Side-chain replacements in a minibinder against a PORR domain protein

The target is a PORR domain-containing protein from Arundo donax.

Target sequence: MFKAALWAVWCMGPDNISAKLDFLKTTFGCSEAEMALVVSKAPQILRISEGKLSRTVKYLTVELGLKPQYIAYRPALLSYSMQRRLMPRHYVIKVLKAKGLVKEDIDFYNVVCSTEKRFKVKFLDRYKESVPGLADSYVTACSGQMPHEIQL

Starting binder sequence: SAILYYALGIALRGVAAYKDLIEFYEELEFPNEEDRQELEQYKIWLKESQDAAKALREQIAAQ

Modelled complex:
Amino acid sequence: MFKAALWAVWCMGPDNISAKLDFLKTTFGCSEAEMALVVSKAPQILRISEGKLSRTVKYLTVELGLKPQYIAYRPALLSYSMQRRLMPRHYVIKVLKAKGLVKEDIDFYNVVCSTEKRFKVKFLDRYKESVPGLADSYVTACSGQMPHEIQL
Amino acid sequence: SAILYYALGIALRGVAAYKDLIEFYEELEFPNEEDRQELEQYKIWLKESQDAAKALREQIAAQ
């Protein structure tokens, strides 16, 4: 039933769907039933290449220290641009943690999925007096450049 | 049938996801060529998901 529904919606070949599902099951270490739930939450991940999925999962697990189960429960994380969203917001949170301005256990998913306006208010405007230049560094990071002014 | 409703749910979640991705890329201040290609791809996939949802609703209504 589940695979047949995916075939009807995406017009993807059954071998392509099966290969992607096997890749995701291996990546998250989950059952077929658990993977059906992951895909139902964020079906757009089926169209992301395995290479891009691997790079994003590696970044989230290695650089951010997120567990595979955390990502599996929040699979939309894999849809966000690494360069335009994940890395810039991770950089801001890292700076704020280093200065003791946010909790070490802040929930990264909530940080990433906030609108640009809400993120700027909550994490940039709020701390503009404490961390001068953070907003400019965020804009630089969003362009794909390393912000040198606020390195730890 | 149960499979048609399940497929419709998947199509509708795809619609919502692609609308969010399109909004994200349309709001980029200085999009490069890769960003513009991503945006165009998401518009195509949005259209596909919307068409799938419409077709599935029609099949459900015909039962």
């Amino acid at each position: 039933m589940f695979k047949a529904a995916l075939w009807a919606v995406w017009c993807m070949g059954p071998d392509n769907i099966s290969a992607k599902l096997d890749f995701l099951k291996t990546t998250f270490g989950c059952s077929e039933a658990e993977m059906a739930l992951v895909v139902s939450k964020a079906p757009q991940i089926l169209r992301i290449s395995e290479g891009k999925l691997s790079r994003t999962v590696k970044y989230l697990t290695v650089e951010l220290g997120l567990k595979p189960q955390y990502i599996a429960y929040r699979p939309a994380l894999l849809s966000y641009s690494m360069q335009r969203r994940l890395m810039p917001r991770h950089y801001v949170i890292k700076v704020l943690k280093a200065k003791g301005l946010v909790k070490e256990d802040i929930d990264f998913y909530n940080v990433v999925c906030s609108t640009e306006k809400r993120f700027k208010v909550k994490f940039l405007d709020r701390y503009k007096e404490s961390v001068p230049g953070l907003a400019d560094s965020y804009v630089t990071a969003c362009s794909g450049q390393m912000p040198h002014e606020i390195q730890l | 049938s149960a499979i048609l409703y399940y497929a419709l749910g998947i199509a509708l979640r795809g619609v919502a996801a692609y609308k969010d991705l399109i909004e994200f890329y349309e709001e980029l201040e200085f999009p490069n060529e890769e960003d513009r290609q991503e945006l165009e791809q998401y518009k195509i996939w949005l259209k596909e998901s919307q068409d799938a949802a419409k077709a599935l609703r029609e099949q459900i209504a015909a039962q």

Plausible as they may look, all structures and binding effects here are computed, not measured.

1. The first design combines Y18R and Y42W. Binder Y18, in helix 1, rests against target Q44, while binder Y42, in helix 2, only grazes target K52. The predicted effect on target engagement is a large reduction relative to the starting binder, which remains the running best. The variant has no reliable modelled placement on the target. An arginine close to target R47 could be repelled, or the tryptophan could be too bulky, but the two effects cannot be separated.

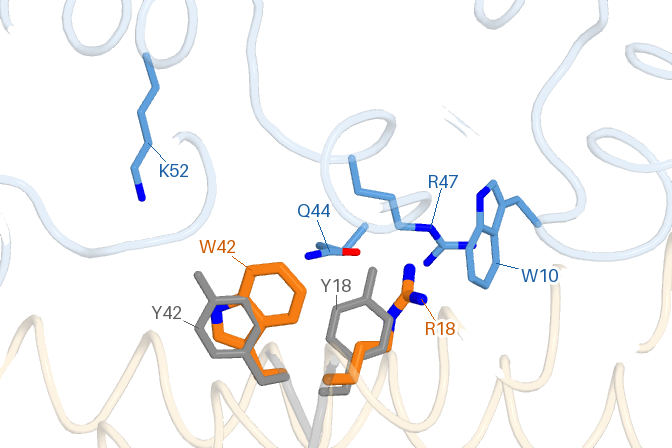
Y18R and Y42W laid onto the earlier pose near target W10, Q44, R47 and K52, with old side chains gray, new ones orange and target residues blue. Dashes in these pictures mark polar contacts in a single prediction; a bond that most other predictions lack is treated as absent in the text.

2. Y18H alone puts a smaller ring in place of the tyrosine lying against target Q44. Predicted binding after this replacement is reduced, and it is not kept. The histidine still meets Q44, and binder F30 and D35 even add contacts with target R84. The contacts therefore do not explain the loss, though histidine may cover this surface less well than tyrosine.

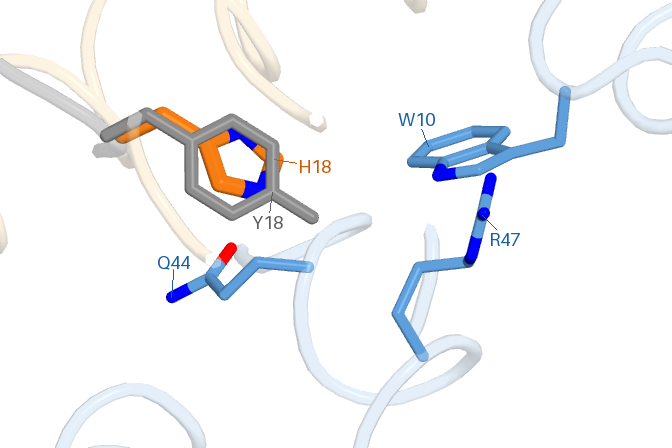
Y18H with target W10, Q44 and R47.

3. A7K lengthens a small helix 1 residue that sits against target A5. In this model, the replacement appears to leave the binder worse at binding, so alanine stays. The lysine reaches target A5 and A8, but binder A11 and A52 both lose contact with target V9. A long, charged side chain probably keeps these nonpolar surfaces from settling together.

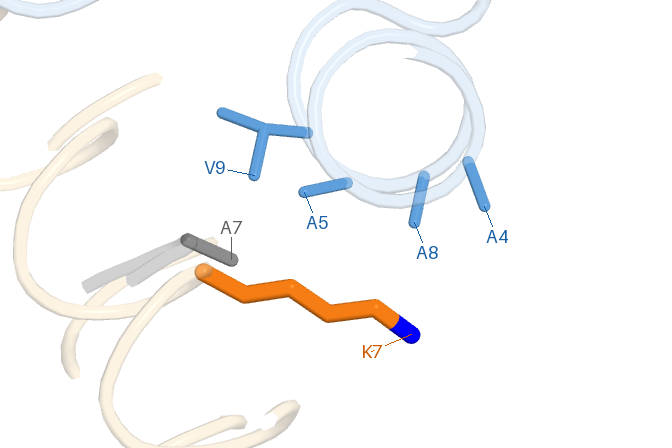
A7K with target A4, A5, A8 and V9.

4. D35V replaces a helix 2 aspartate that forms a salt bridge with target R84. The variant is predicted to lose much of its affinity and is discarded. No dependable complex emerges. Valine cannot pair with arginine, so the likely cause is the loss of a charge pair that anchors this end of the binder.

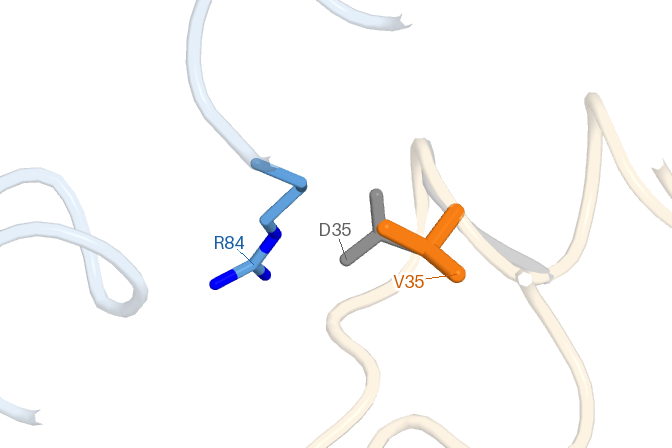
D35V laid onto the earlier pose beside target R84.

5. This design pairs I10H with E38P. Binder I10, in helix 1, nestles among target L6, V9 and P43, and binder E38, in helix 2, forms a salt bridge with target K52. The pair seems to hurt predicted binding severely, and neither is kept. The model cannot place the variant with confidence. Either could be responsible: histidine brings polar atoms into a hydrophobic patch, while proline removes a charge and tends to break helices.

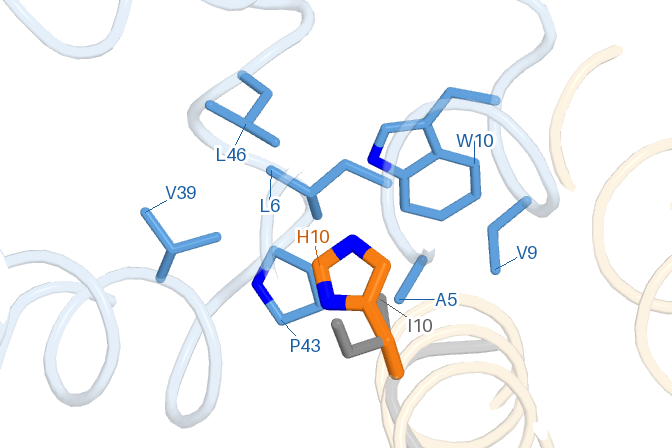
I10H laid onto the earlier pose among target A5, L6, V9, W10, V39, P43 and L46.

6. Next come I3L and D35L. Binder I3, near the start of helix 1, touches target M1, A4 and A5, and binder D35 pairs with target R84. What this variant does to predicted binding is reduce it sharply, leaving the running best unchanged. Its position on the target is uncertain. Since valine at position 35 has a similar effect alone, losing the aspartate may be explanation enough, and the conservative I3L cannot be judged.

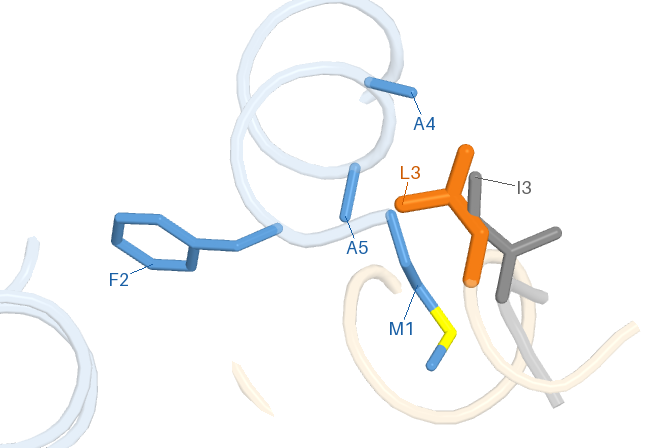
I3L laid onto the earlier pose near target M1, F2, A4 and A5.

7. Y18H returns, together with L28M. Binder Y18 contacts target Q44, and binder L28, in the loop between the helices, leans on target R84. Computed target engagement falls relative to the running best, and both replacements are dropped. The new residues keep the same partners, and binder E29 gains a salt bridge with target K120. The result resembles that of Y18H alone, suggesting that methionine does not make up for the missing tyrosine.

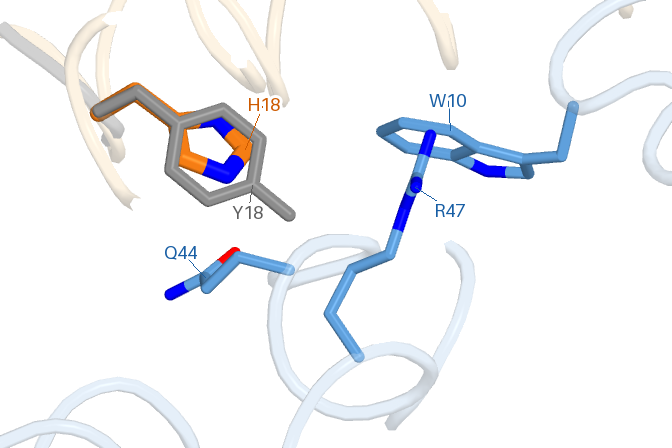
Y18H with target W10, Q44 and R47.

8. This design carries D20E and F30G. Binder D20, in helix 1, has no lasting target contact, and the loop residue F30 only brushes target R84. Binding after these replacements is tentatively predicted to be unchanged, and the running best stands. The glutamate just reaches target Y80, and the glycine backbone forms a hydrogen bond to target R84. Neither original side chain appears to contribute much in this setting.

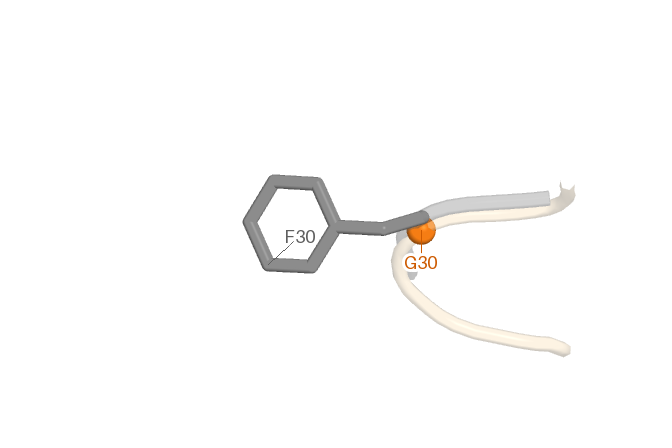
F30G, with no target residue close enough to be drawn.

9. Y6F and S49D alter one position in each helix. Binder Y6 lies against target F2 and A5 and forms a hydrogen bond to target S40, while binder S49 scarcely meets target W10. In this model, the pair appears to leave the binder better at binding, and it becomes the running best. The phenylalanine keeps the ring contacts but gives up the hydrogen bond. The aspartate forms a hydrogen bond with target W10 and a salt bridge with target R47. Binder Y18 now also rests on R47 and hydrogen-bonds to it, though binder A11 loses target V9. The network around R47 is a plausible source of the gain, but neither replacement is tested alone.

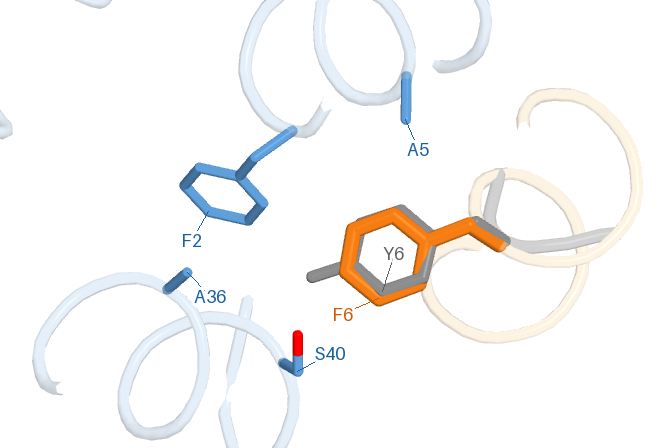
Y6F with target F2, A5, A36 and S40.

10. Y18K and A52I are made on this new background. Binder Y18 engages target Q44 and R47, and binder A52, in helix 2, touches target V9. The variant is expected to lose a great deal of affinity and is set aside. No convincing bound arrangement is found. Lysine removes the ring and puts a positive charge near R47, echoing the arginine in the first design, although isoleucine might also crowd V9.

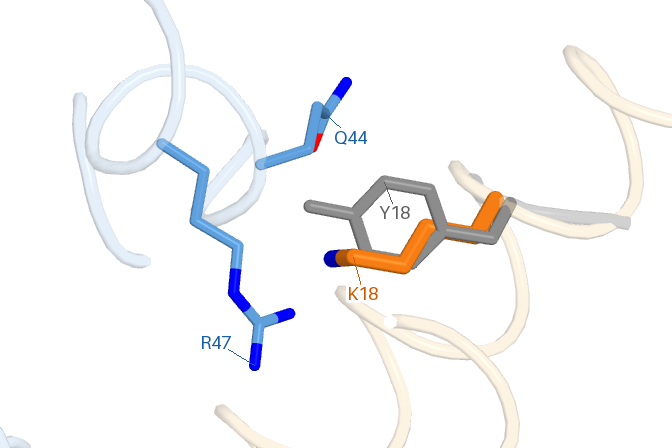
Y18K laid onto the earlier pose beside target Q44 and R47.

11. L12E and G14L both fall in helix 1. Binder L12 makes no persistent target contact, and binder G14 only skims target P43. The pair seems to help predicted binding, and both pass into the running best. The glutamate stays clear of the target, whereas the leucine fits against target W10, P43 and Q44. Binder A11 regains target V9, while binder A52 loses it and binder E48 loses its salt bridge with target R47. Leucine probably fills space that glycine left empty, and it also favors a helix, but a contribution from L12E cannot be excluded.

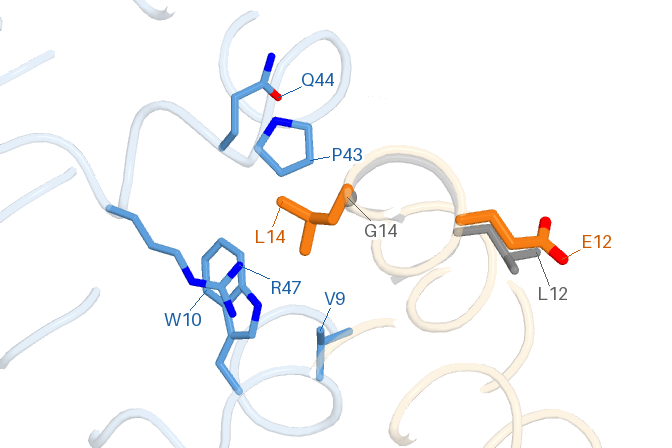
G14L and L12E with target V9, W10, P43, Q44 and R47.

12. I10V and F24Y are small changes in helix 1. Binder I10 contacts target L6, V9 and P43, and binder F24 lies against target R84, R85 and E116. The variant's predicted effect is to reduce binding, so neither is carried forward. Valine keeps all of isoleucine's partners, and tyrosine forms a hydrogen bond to the backbone of target R84 but loses R85. Less complete filling at position 10, a shifted ring at position 24, or both could account for the decline.

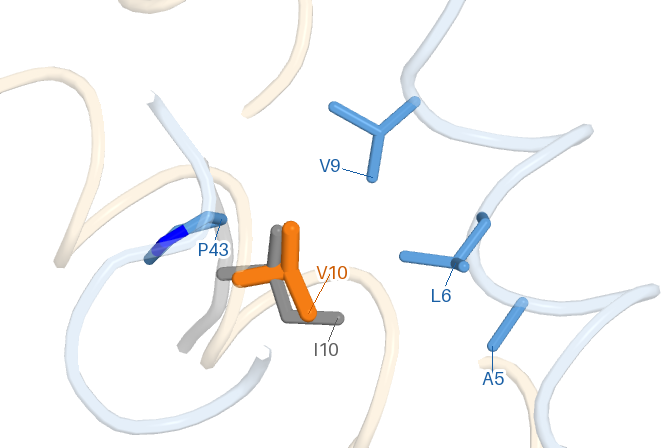
I10V with target A5, L6, V9 and P43.

13. Y25H changes a helix 1 residue that has only marginal contact with target S81. Predicted target engagement improves, making this the running best. The histidine itself has no consistent target contact. Elsewhere, binder D20 gains a salt bridge with target R85, binder E27 meets target E116, and binder I10 adds target A5. The benefit seems indirect, perhaps because the smaller ring lets the helix sit more closely.

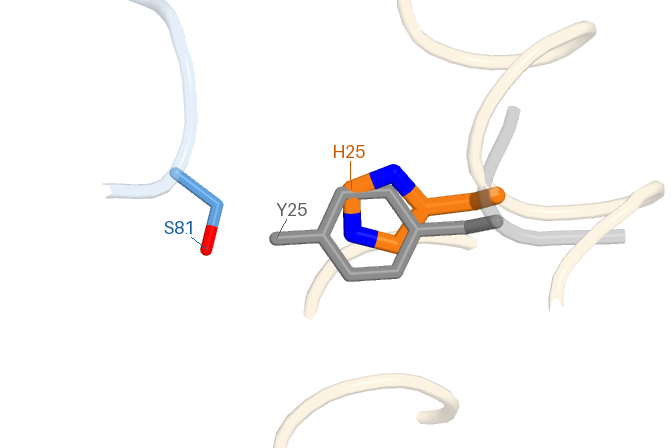
Y25H with target S81.

14. E38Q and W45E are both in helix 2. Binder E38 pairs with target K52, and binder W45 lies against target R47. Binding after these replacements is predicted to fall, and the running best is retained. The glutamine hardly reaches K52, while the new glutamate both rests on R47 and forms a salt bridge with it. Binder I10 loses target A5 and L6. The added charge pair apparently does not offset the combined loss of the K52 pairing and the broad tryptophan ring.

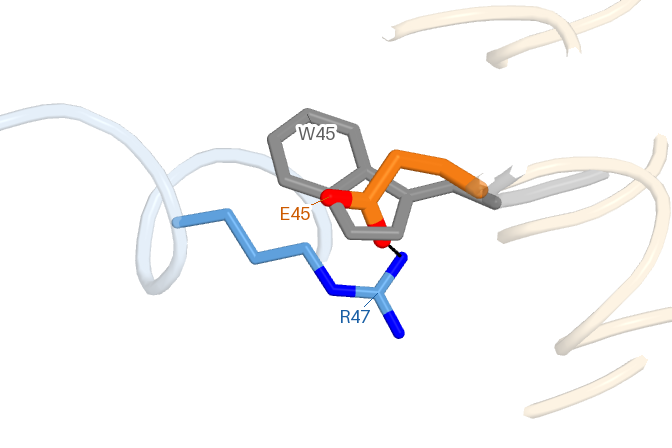
W45E with target R47.

15. E23D and E29D shorten two acidic side chains. Binder E23, in helix 1, grazes target T115, and binder E29, in the loop, grazes target V139. In this model, the binder appears no better or worse at binding, and the glutamates stay. Binder D23 has no stable contact, and D29 lightly touches target K120 and V139. Binder F30 gains V139, while binder I10 loses target A5. These positions probably lie too near the edge of the interface for length to matter.

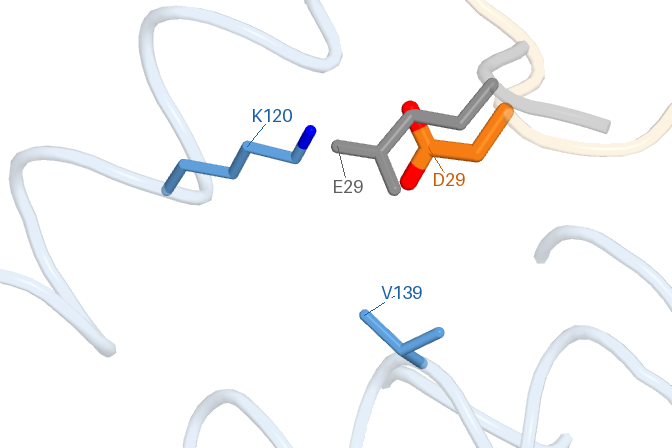
E29D with target K120 and V139.

16. F6Y restores the original tyrosine, alongside D20E. Binder F6 contacts target M1, F2 and A5, and binder D20 pairs with target R85. The variant is predicted to keep about the affinity of the running best and does not displace it. The tyrosine retains M1 and A5 but loses F2, and the glutamate preserves the salt bridge. Either ring and either acid seem acceptable, which suggests, without proving, that S49D supplies most of the gain in design 9.

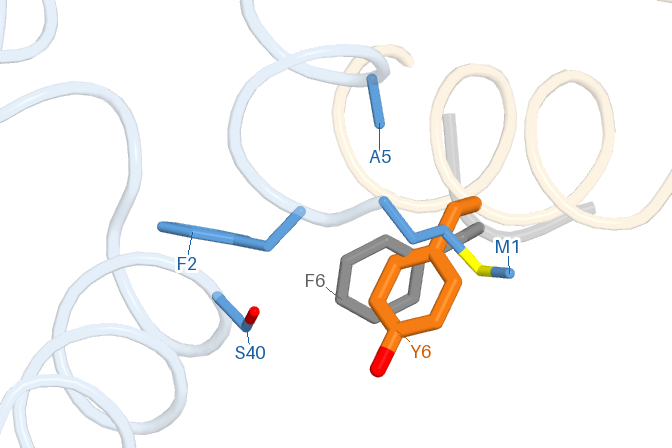
F6Y with target M1, F2, A5 and S40.

The best design overall is design 13, which carries Y6F, L12E, G14L, Y25H and S49D. It is predicted to bind far better than the starting binder, with a confidently modelled interface.

Final binder sequence: SAILYFALGIAERLVAAYKDLIEFHEELEFPNEEDRQELEQYKIWLKEDQDAAKALREQIAAQ

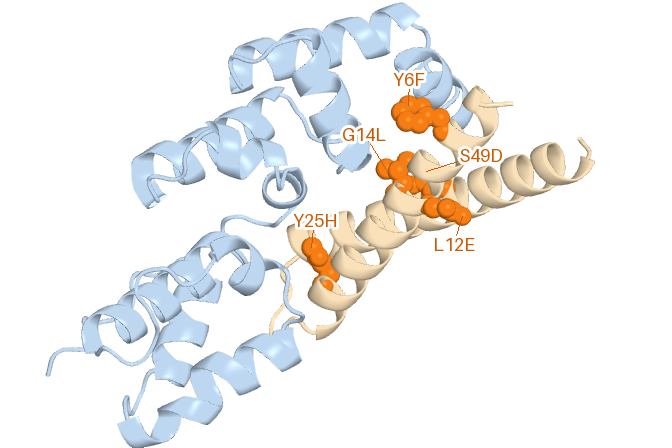
The whole final complex, with the target pale blue, the binder pale orange and side chains that differ from the start as orange spheres.

The predictions favor a close nonpolar fit between helix 1 and target A5, V9, W10 and P43. On the binder, this means an aromatic ring at position 6, a small residue at 7, isoleucine at 10 and probably leucine at 14. Binder R13, never varied, adds a hydrogen bond to the backbone of target S40.

Around this patch, the predictions favor acids and rings facing the target's basic residues. Binder D35 pairs with target R84, and binder D49, Y18 and W45 gather around target R47. Binder E38 pairs with target K52, while binder F24 and an acid at position 20 meet target R85. Histidine is preferred to tyrosine at binder position 25, and positions 23 and 29 tolerate either acid.

The clearest things to avoid are a nonpolar residue at binder position 35, lysine at 7 and histidine at 18. Positive charge at 18, histidine at 10 and proline at 38 are also suspect, though each is seen only alongside another replacement.